# Mutating an antibody Fv against a STAS domain

A leucine projects from a glutamate-rich helix at the centre of this site on the sulfate transporter/antisigma-factor antagonist STAS from Bacillota. All structures and outcomes here are computed, and no affinity is measured.

Target: MLNIKTERQKGKISFSLSGQFDMGTADILEDAVENEDLTGVQSIAFVLSKLEFIDSTGIGELIKYYRKFAGQGITMELINENPEIEEVLELIGVREIMAEN

Starting Fv: VH: QVQLVQSGAEVKKPGASVKVSCRASGYTLTNYGTSWVRQAPGQGLEWMGWINAKNGNTDYSQKLQGRVTMTTDTSTNTVYMELRTLQSDDTAVYYCARLLLISFPGQLYIAVDVWGQGTTVTVSS VL: DVVMTQSPLSLPVTLGQPASISCRSSQSLVQSNGNSFLNWFQQGPGQSPRRLIYKASKRASGVPDRFSGSGSGTDFTLKISRVEAEDVGVYYCMQTLQTPLTFGGGTKVEIK

Computed backbone of the complex, before any changes:
């Protein structure tokens, strides 16, 4: 089960993910993002600190959104304090991928 | 918090089989793989194979192919390793270890992080 | 199979002094992302292994910063900046680039 809390401030949207982010739940994030009007949005944050699990589908979704938002001039960041999730990101090199042009 | 607890020591005769259990707590077994590694007395570590609990897929070392079977019971969050046709040189401490397995098309990422306490298996006449 | 070779096999050290352990692989451990999939484990006397380092240089959670890993490709080093009594045991390198997963032969660290 994936739960998403959406918070909106001037020019910024934050999606806070909790639970399981995998092939069975990826569409929940897709729906949450599609429900937001991105007009005037300069940055988007995905907060992963309360995720319990992420698989290759969830990682693929993050990379897909990074590329999509970069093409729209929107800065994307991953905010995470969960060390198990951070090890997954580090093992794959997700933050390195997102630092490339 | 994350813990692997293995079944107790076993004494076996040559030709017998042994089945070692590895119960995971603090995480869902199907989110990770499990590897088995053994260590003969006074020797180094030898990889035996691994199982992906999500799909049941296994990869066994070529040395043990045909003698080893790994299975899971997701209802009890437990992995089993069975080694058949035991010989005296199978005497070892057997460890289970949690694997982080992340599979993309054409690319597999592997990490080993948490180890069980070990199960001593002694094979003697 | 990827062969992992460690040196030295035995490393007597004085408390508070540095220790250095080498590991060499028979082929490059670099994946397409440029990272080397080399790990270090410590096995204390009578204990199961515990992970120290992954991706050649990343300390696992809870590992003291006196442990550091370095190297890339085929040559890797584990350093302990100031050996403490709890650091005794056998240290293993292990590659996780491909199956079969393979280990170095171990380096026994002892206090002299």
């Amino acid at each position: 089960m994936l739960n998403i809390k959406t918070e909106r401030q001037k020019g910024k949207i934050s999606f806070s993910l909790s639970g399981q982010f995998d092939m069975g739940t990826a569409d929940i994030l897709e729906d949450a993002v599609e429900n937001e009007d991105l007009t005037g949005v300069q940055s988007i944050a995905f907060v992963l600190s309360k995720l319990e699990f992420i698989d290759s589908t969830g990682i693929g979704e993050l990379i897909k959104y990074y590329r999509k938002f970069a093409g729209q001039g929107i800065t994307m960041e991953l905010i995470n304090e969960n060390p198990e999730i951070e090890e997954v990101l580090e093992l794959i090199g997700v933050r390195e991928i997102m630092a490339e042009n | 918090q994350v813990q692997l607890v293995q079944s107790g020591a076993e004494v076996k005769k040559p030709g017998a089989s042994v089945k070692v259990s590895c119960r995971a707590s603090g995480y869902t077994l199907t989110n990770y793989g499990t590897s088995w590694v053994r260590q003969a007395p006074g020797q180094g570590l030898e990889w035996m194979g691994w199982i992906n609990a999500k799909n049941g897929n296994t990869d066994y070392s070529q040395k043990l192919q045909g003698r080893v079977t790994m299975t899971t019971d997701t209802s009890t969050n437990t992995v089993y390793m069975e080694l058949r046709t035991l010989q005296s040189d199978d005497t070892a401490v057997y460890y289970c270890a949690r694997l982080l397995l992340i599979s993309f098309p054409g690319q597999l990422y592997i990490a080993v992080d948490v180890w069980g306490q070990g199960t001593t298996v002694t094979v003697s006449s | 199979d990827v062969v992992m070779t460690q040196s030295p096999l035995s490393l007597p050290v004085t408390l508070g002094q540095p220790a250095s352990i080498s590991c060499r692989s028979s082929q490059s451990l670099v994946q397409s992302n440029g990272n080397s999939f080399l790990n270090w484990f410590q096995q204390g006397p009578g204990q199961s292994p515990r992970r120290l380092i992954y991706k050649a240089s990343k300390r696992a959670s809870g590992v003291p910063d006196r442990f550091s890993g370095s190297g890339s490709g085929t040559d890797f080093t584990l350093k302990i900046s100031r050996v403490e009594a709890e650091d005794v045991g056998v240290y293993y390198c292990m590659q996780t680039l491909q199956t079969p997963l393979t280990f170095g032969g171990g380096t026994k660290v002892e206090i002299k």

That leucine, Leu91, forms a hydrophobic patch with Ile59, Val88 and Ile92. Antibody residues are marked heavy or light and numbered sequentially along each chain; unmarked residues belong to the target. Each variant is compared with the parent, the best design so far, which stays in place unless a replacement is stated.

## Variant 1

One would expect heavy Ile102→Met + Tyr109→Asp to bind far more weakly than the parent. In CDR-H3, heavy Ile102 packs against Ser56, Ile59, Val88 and Ile92, and heavy Tyr109 against Leu91 and Ile92. The variant has no reliable pose. Placing a carboxylate against hydrocarbon may be costly, though either mutation could be responsible.

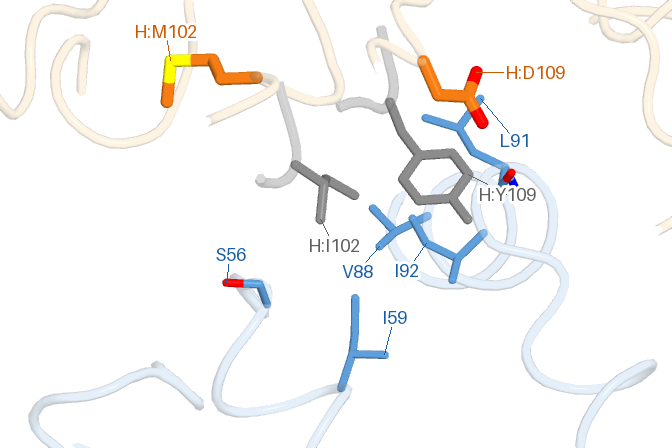
Heavy Ile102→Met + Tyr109→Asp overlaid on the parent pose near Ile59, Val88, Leu91 and Ile92, with old side chains gray, new ones orange and target residues blue. Throughout, dashed lines are the polar contacts of just the one model drawn; some don't hold up in repeat predictions, and the text doesn't count them.

## Variant 2

Heavy Asn31→His + Asp113→Ser leaves the predicted hold on the target tighter. In CDR-H1, histidine keeps the asparagine's hydrogen bond to Gln20 and its packing on Phe53. Serine removes a negative charge beside Glu87, plausibly easing repulsion, and heavy Leu100 now also contacts that glutamate. This variant becomes the parent.

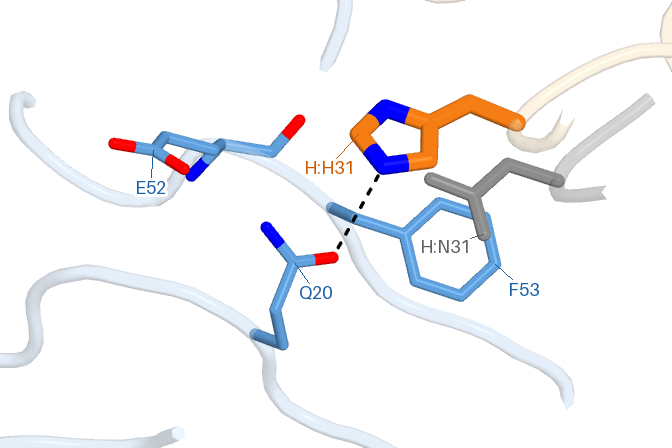
Heavy Asn31→His with Gln20, Glu52 and Phe53.

## Variant 3

Predicted affinity after heavy Ser103→Trp + Ser113→Asp is greatly reduced. The backbone of heavy Ser103 hydrogen-bonds to Ser56 in the parent, but the variant cannot be placed with confidence. A bulky indole may crowd this loop, while the aspartate restores a like charge near Glu87.

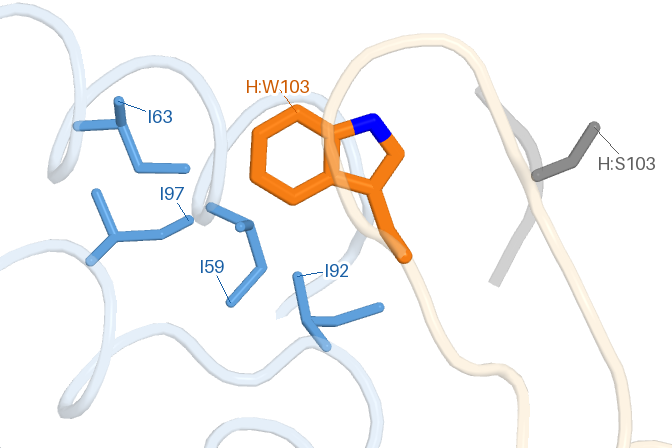
Heavy Ser103→Trp overlaid on the parent pose near Ile59, Ile63, Ile92 and Ile97.

## Variant 4

Put simply, heavy Tyr109→Ile + light Tyr54→Asn makes the modelled Fv stick far less tightly. The heavy tyrosine covers Leu91 and Ile92, and the light one, a framework residue, rests against Glu90. No dependable pose emerges, perhaps because two broad rings give way to smaller side chains.

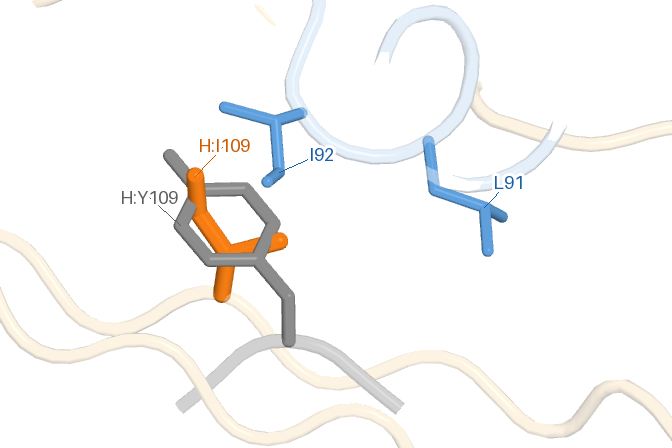
Heavy Tyr109→Ile with Leu91 and Ile92.

## Variant 5

Heavy Gly26→Tyr + Tyr32→Leu is expected to bind far more weakly. In the parent's CDR-H1, heavy Gly26 grazes Glu84 and heavy Tyr32 hydrogen-bonds to it. Leucine cannot make that bond, and replacing glycine may strain the loop, but the pose is too uncertain to confirm either.

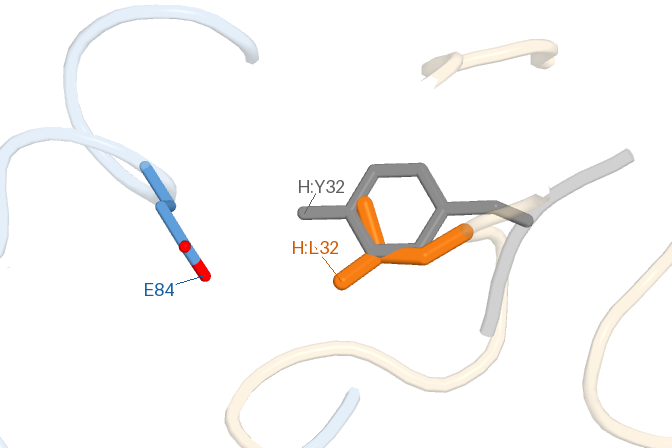
Heavy Tyr32→Leu with Glu84.

## Variant 6

Heavy Gly26→Ser + Ala111→Gly leaves the computed hold much looser. The serine finds no lasting contact, and glycine scarcely reaches Leu91, against which the alanine packs. Losing that methyl group may open a gap and loosen CDR-H3. A new hydrogen bond from light Tyr54 to Glu90 does not compensate.

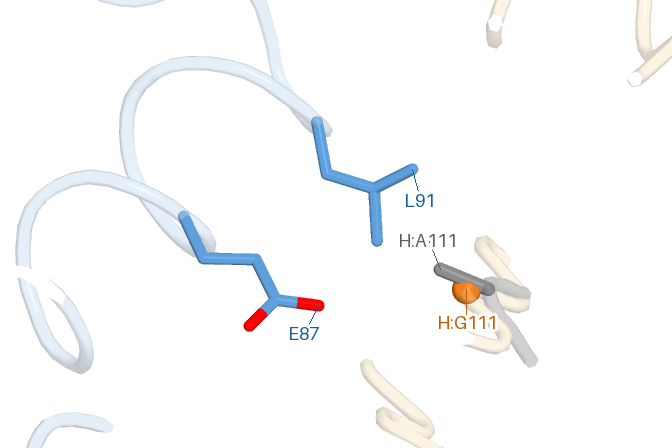
Heavy Ala111→Gly with Glu87 and Leu91.

## Variant 7

Predicted affinity after heavy Arg98→Lys + Ser103→Glu is greatly improved. At the base of CDR-H3, arginine forms salt bridges with Glu84 and Glu87, whereas lysine pairs only with Glu87. Heavy Glu103 keeps the backbone bond to Ser56.

Glu84 now hydrogen-bonds to heavy Thr28 and His31 instead of heavy Tyr32, while the bond from heavy His31 to Gln20 and the salt bridge from light Lys58 to Glu90 lapse. Lysine may free Glu84 for CDR-H1, although the mutations are not tested separately. This variant becomes the parent.

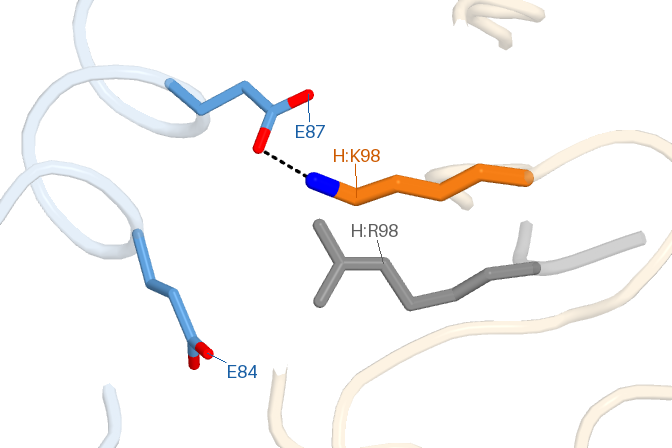
Heavy Arg98→Lys with Glu84 and Glu87.

## Variant 8

Put simply, heavy His31→Met + Phe104→Leu makes the modelled Fv stick less tightly. Methionine packs on Phe53 and Glu84 but lacks the histidine's hydrogen bonds to Glu84 and the Glu52 backbone; heavy Thr28 also releases Glu84. Leucine keeps the phenylalanine's contacts with Ser56, Ile59 and Ile92. The lost polar bonds offer a plausible explanation.

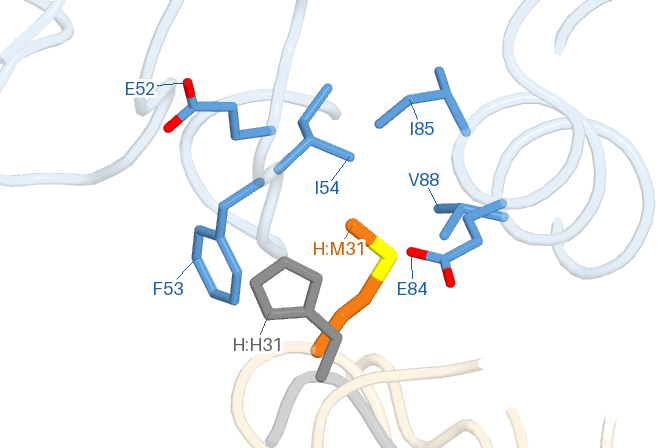
Heavy His31→Met with Glu52, Phe53, Glu84 and neighbouring target residues.

## Variant 9

One would expect heavy Phe104→Met + Ile110→Thr to bind more weakly. Methionine retains Ser56 and Ile59 but loses Ile92, suggesting that it fills the patch less well than a ring. Heavy residue 110 only brushes Leu91 in either form. Light Lys55 gains contact with Leu91, while heavy Thr28 loses a bond to Glu84.

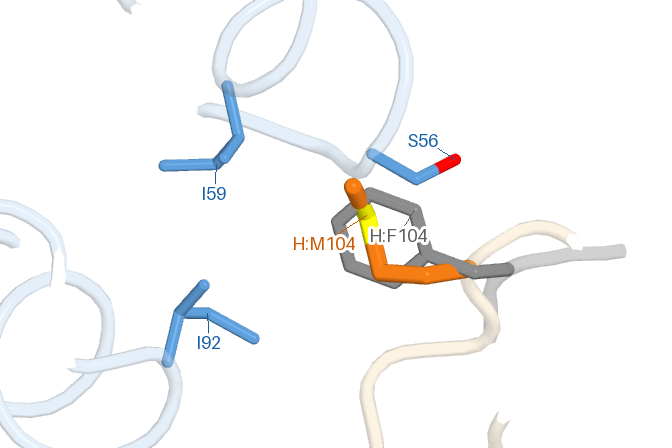
Heavy Phe104→Met with Ser56, Ile59 and Ile92.

## Variant 10

Heavy His31→Asn + Lys54→Arg leaves the predicted hold tighter. The restored asparagine matches histidine, bonding to Glu84 and the Glu52 backbone and packing on Phe53. In CDR-H2, arginine lies against Phe53 as lysine does, and light Lys55 gains contact with Leu91. A flat guanidinium can suit an aromatic ring, but such similar contacts do not explain the gain. This variant becomes the parent.

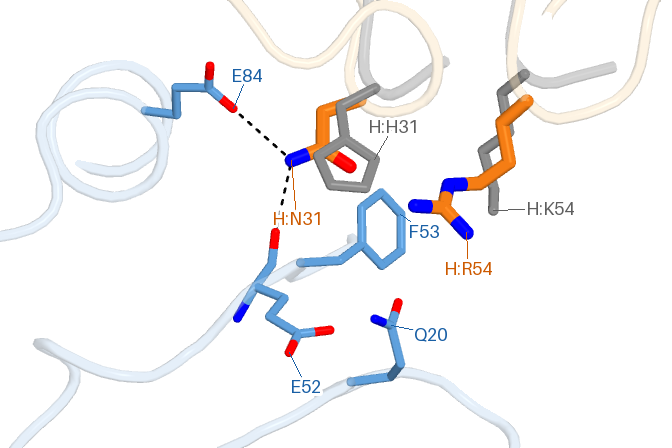
Heavy His31→Asn + Lys54→Arg with Gln20, Glu52, Phe53 and Glu84.

## Variant 11

Predicted affinity after heavy Tyr32→Ile + Ile102→Val is reduced. The tyrosine packs along Glu84 and Glu87 and hydrogen-bonds to Glu87; isoleucine makes no stable contact. Valine, one carbon shorter than the residue it replaces, keeps Ser56 and Ile92 but misses Val88. Heavy Thr28 and Asn31 each lose a bond to Glu84, which a new salt bridge from heavy Arg54 to Asp22 apparently cannot offset.

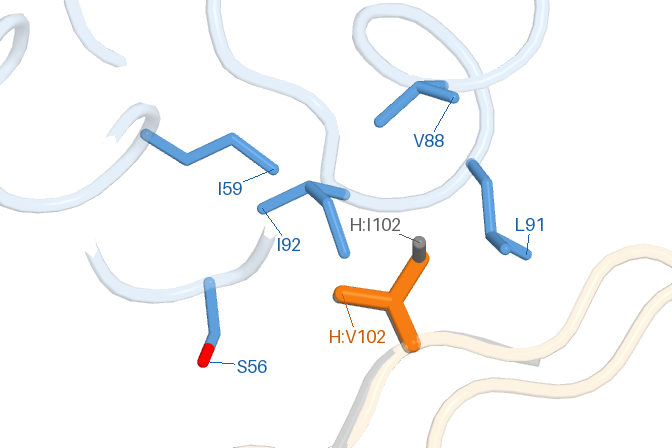
Heavy Ile102→Val with Ser56, Ile59, Val88, Leu91 and Ile92.

## Variant 12

Put simply, heavy Arg54→Tyr + Lys98→Arg makes the modelled Fv stick far less tightly. Tyrosine keeps the Phe53 contact and adds a hydrogen bond to Asp22, and heavy Arg98 preserves the salt bridge with Glu87. However, heavy Tyr32 stops packing on Glu87, and light Lys58 loses its salt bridge with Glu96. Removing a positive charge near an acidic target may contribute, but the contacts do not account for so large a drop.

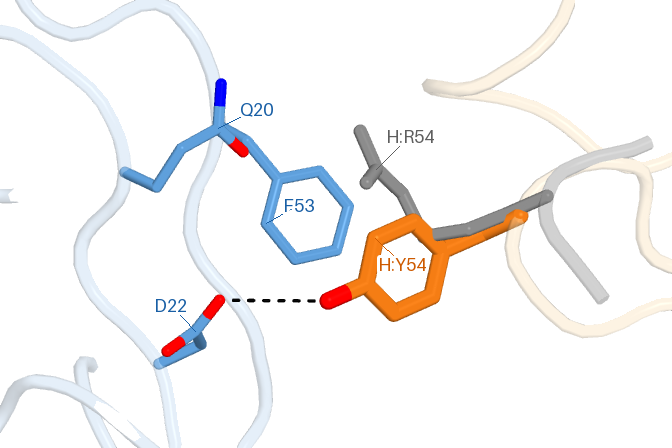
Heavy Arg54→Tyr with Gln20, Asp22 and Phe53.

## Variant 13

Heavy Glu103→Asp + light Lys58→Ser is expected to bind far more weakly. Aspartate retains the backbone bond to Ser56, but the neutral serine in CDR-L2 cannot replace the lysine's salt bridge with Glu96. Heavy Phe104 also leaves Ile92, and light Lys55 leaves Leu91, suggesting that both charge pairing and packing suffer.

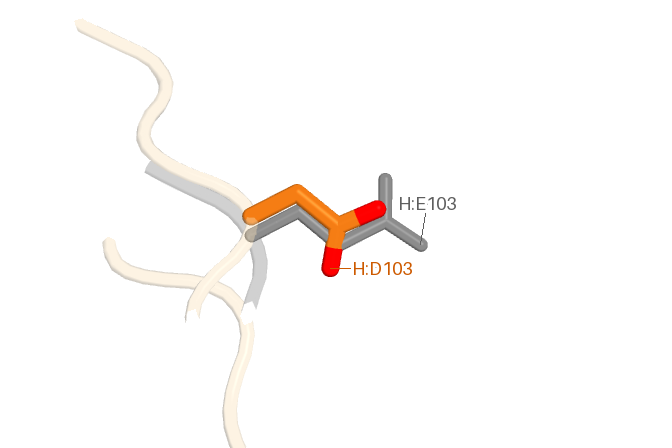
Heavy Glu103→Asp, with no target residue near enough to draw.

## Variant 14

Heavy Ile110→Gly + light Phe37→Met leaves the computed hold much looser. Glycine gives up a marginal contact with Leu91, while methionine in CDR-L1 still packs there. Glu84 exchanges heavy Thr28 and Asn31 for heavy Tyr32 and Lys98, and light Arg51 pairs with Glu87. A more flexible CDR-H3 or the missing ring could underlie this rearrangement.

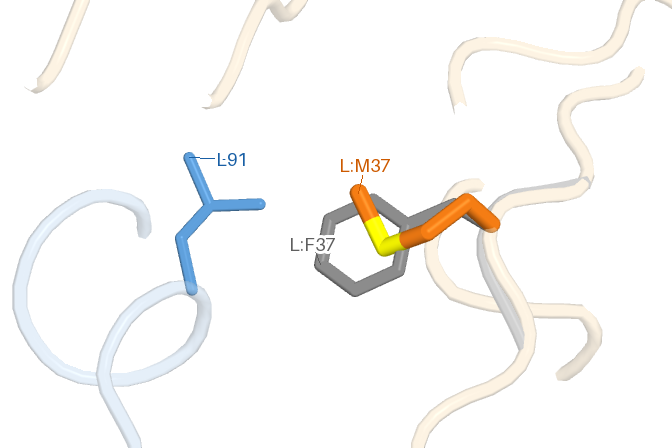
Light Phe37→Met with Leu91, the parent overlaid on the new pose.

## Variant 15

Predicted affinity after heavy Tyr32→Gln + Tyr109→Val is greatly reduced. Glutamine only skims Glu84 and Glu87, though heavy Tyr27 gains contact with Glu84. Valine still meets Leu91 and Ile92, yet light Asn33, Asn35 and Phe37 lose the Ile92 backbone, Glu96 and Leu91, respectively. The ring of heavy Tyr109 may help seat CDR-L1.

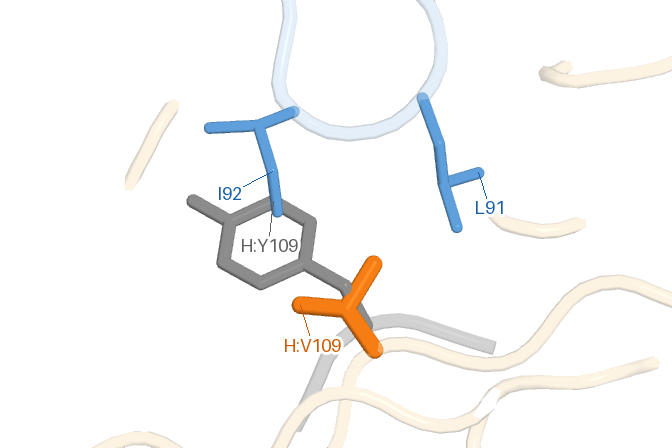
Heavy Tyr109→Val with Leu91 and Ile92.

## Variant 16

Put simply, heavy Tyr32→Trp + Tyr109→Leu makes the modelled Fv stick far less tightly. Leucine keeps Leu91 and Ile92, but the pose shifts. Tryptophan leaves Glu84 and Glu87 to pack on Phe53, Ile85 and Val88, and bonds to the Glu52 backbone in place of heavy Asn31. Heavy Thr28 releases Glu84, despite new salt bridges from heavy Arg54 to Asp22 and heavy Lys98 to Glu84. The larger ring may displace CDR-H1.

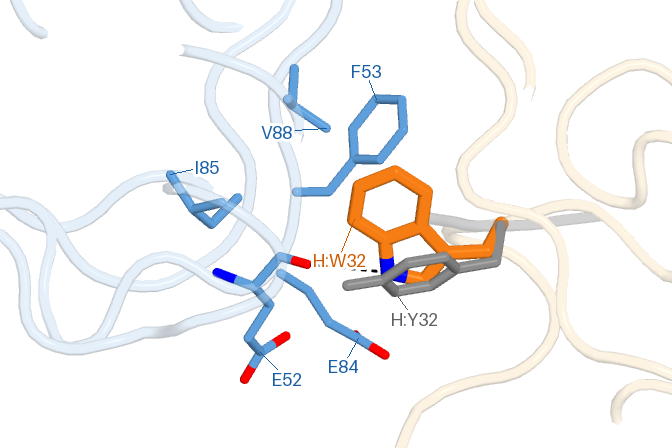
Heavy Tyr32→Trp with Glu52, Phe53, Glu84, Ile85 and Val88, the parent overlaid on the new pose.

## Final design

Variant 10 is the best overall, with a confidently modelled interface and far stronger predicted binding than the start. Its net mutations are heavy Lys54→Arg + Arg98→Lys + Ser103→Glu + Asp113→Ser.

Final Fv: VH: QVQLVQSGAEVKKPGASVKVSCRASGYTLTNYGTSWVRQAPGQGLEWMGWINARNGNTDYSQKLQGRVTMTTDTSTNTVYMELRTLQSDDTAVYYCAKLLLIEFPGQLYIAVSVWGQGTTVTVSS VL: DVVMTQSPLSLPVTLGQPASISCRSSQSLVQSNGNSFLNWFQQGPGQSPRRLIYKASKRASGVPDRFSGSGSGTDFTLKISRVEAEDVGVYYCMQTLQTPLTFGGGTKVEIK

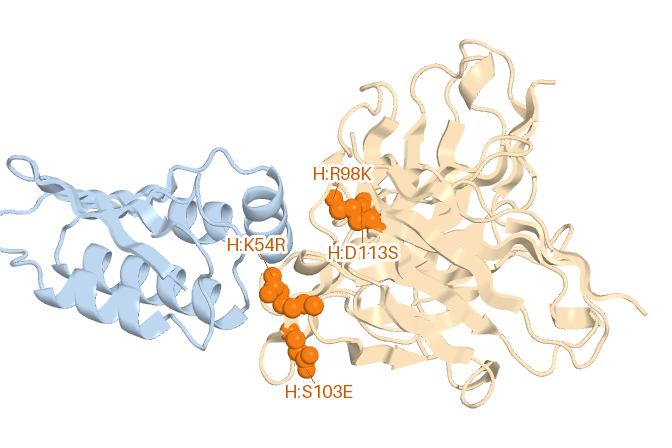
The final complex, with the target pale blue, the Fv pale orange and side chains that differ from the start as orange spheres.

## What this target wants

Because the mutations come in pairs, single-position preferences remain inferences. The predictions favor close hydrophobic cover of Ile59, Val88, Leu91 and Ile92: aliphatic side chains at heavy Leu100, Ile102 and Ala111, and rings at heavy Phe104, heavy Tyr109 and light Phe37.

Around that patch they favor hydrogen-bond donors and positive charges. Heavy Thr28 and Asn31 engage Glu84, heavy Tyr32 and Lys98 engage Glu87, light Tyr54 and Lys55 engage Glu90, and light Asn35 and Lys58 engage Glu96. Heavy Arg54 rests on Phe53, heavy Glu103 meets Ser56 through its backbone, and heavy position 113 appears best left neutral.

The predictions argue against shrinking the residues over the patch, introducing glycine into CDR-H3, placing an acid beside Glu87, or replacing heavy Tyr32 or Tyr109. An added salt bridge or hydrogen bond is a poor guide when existing contacts are lost with it.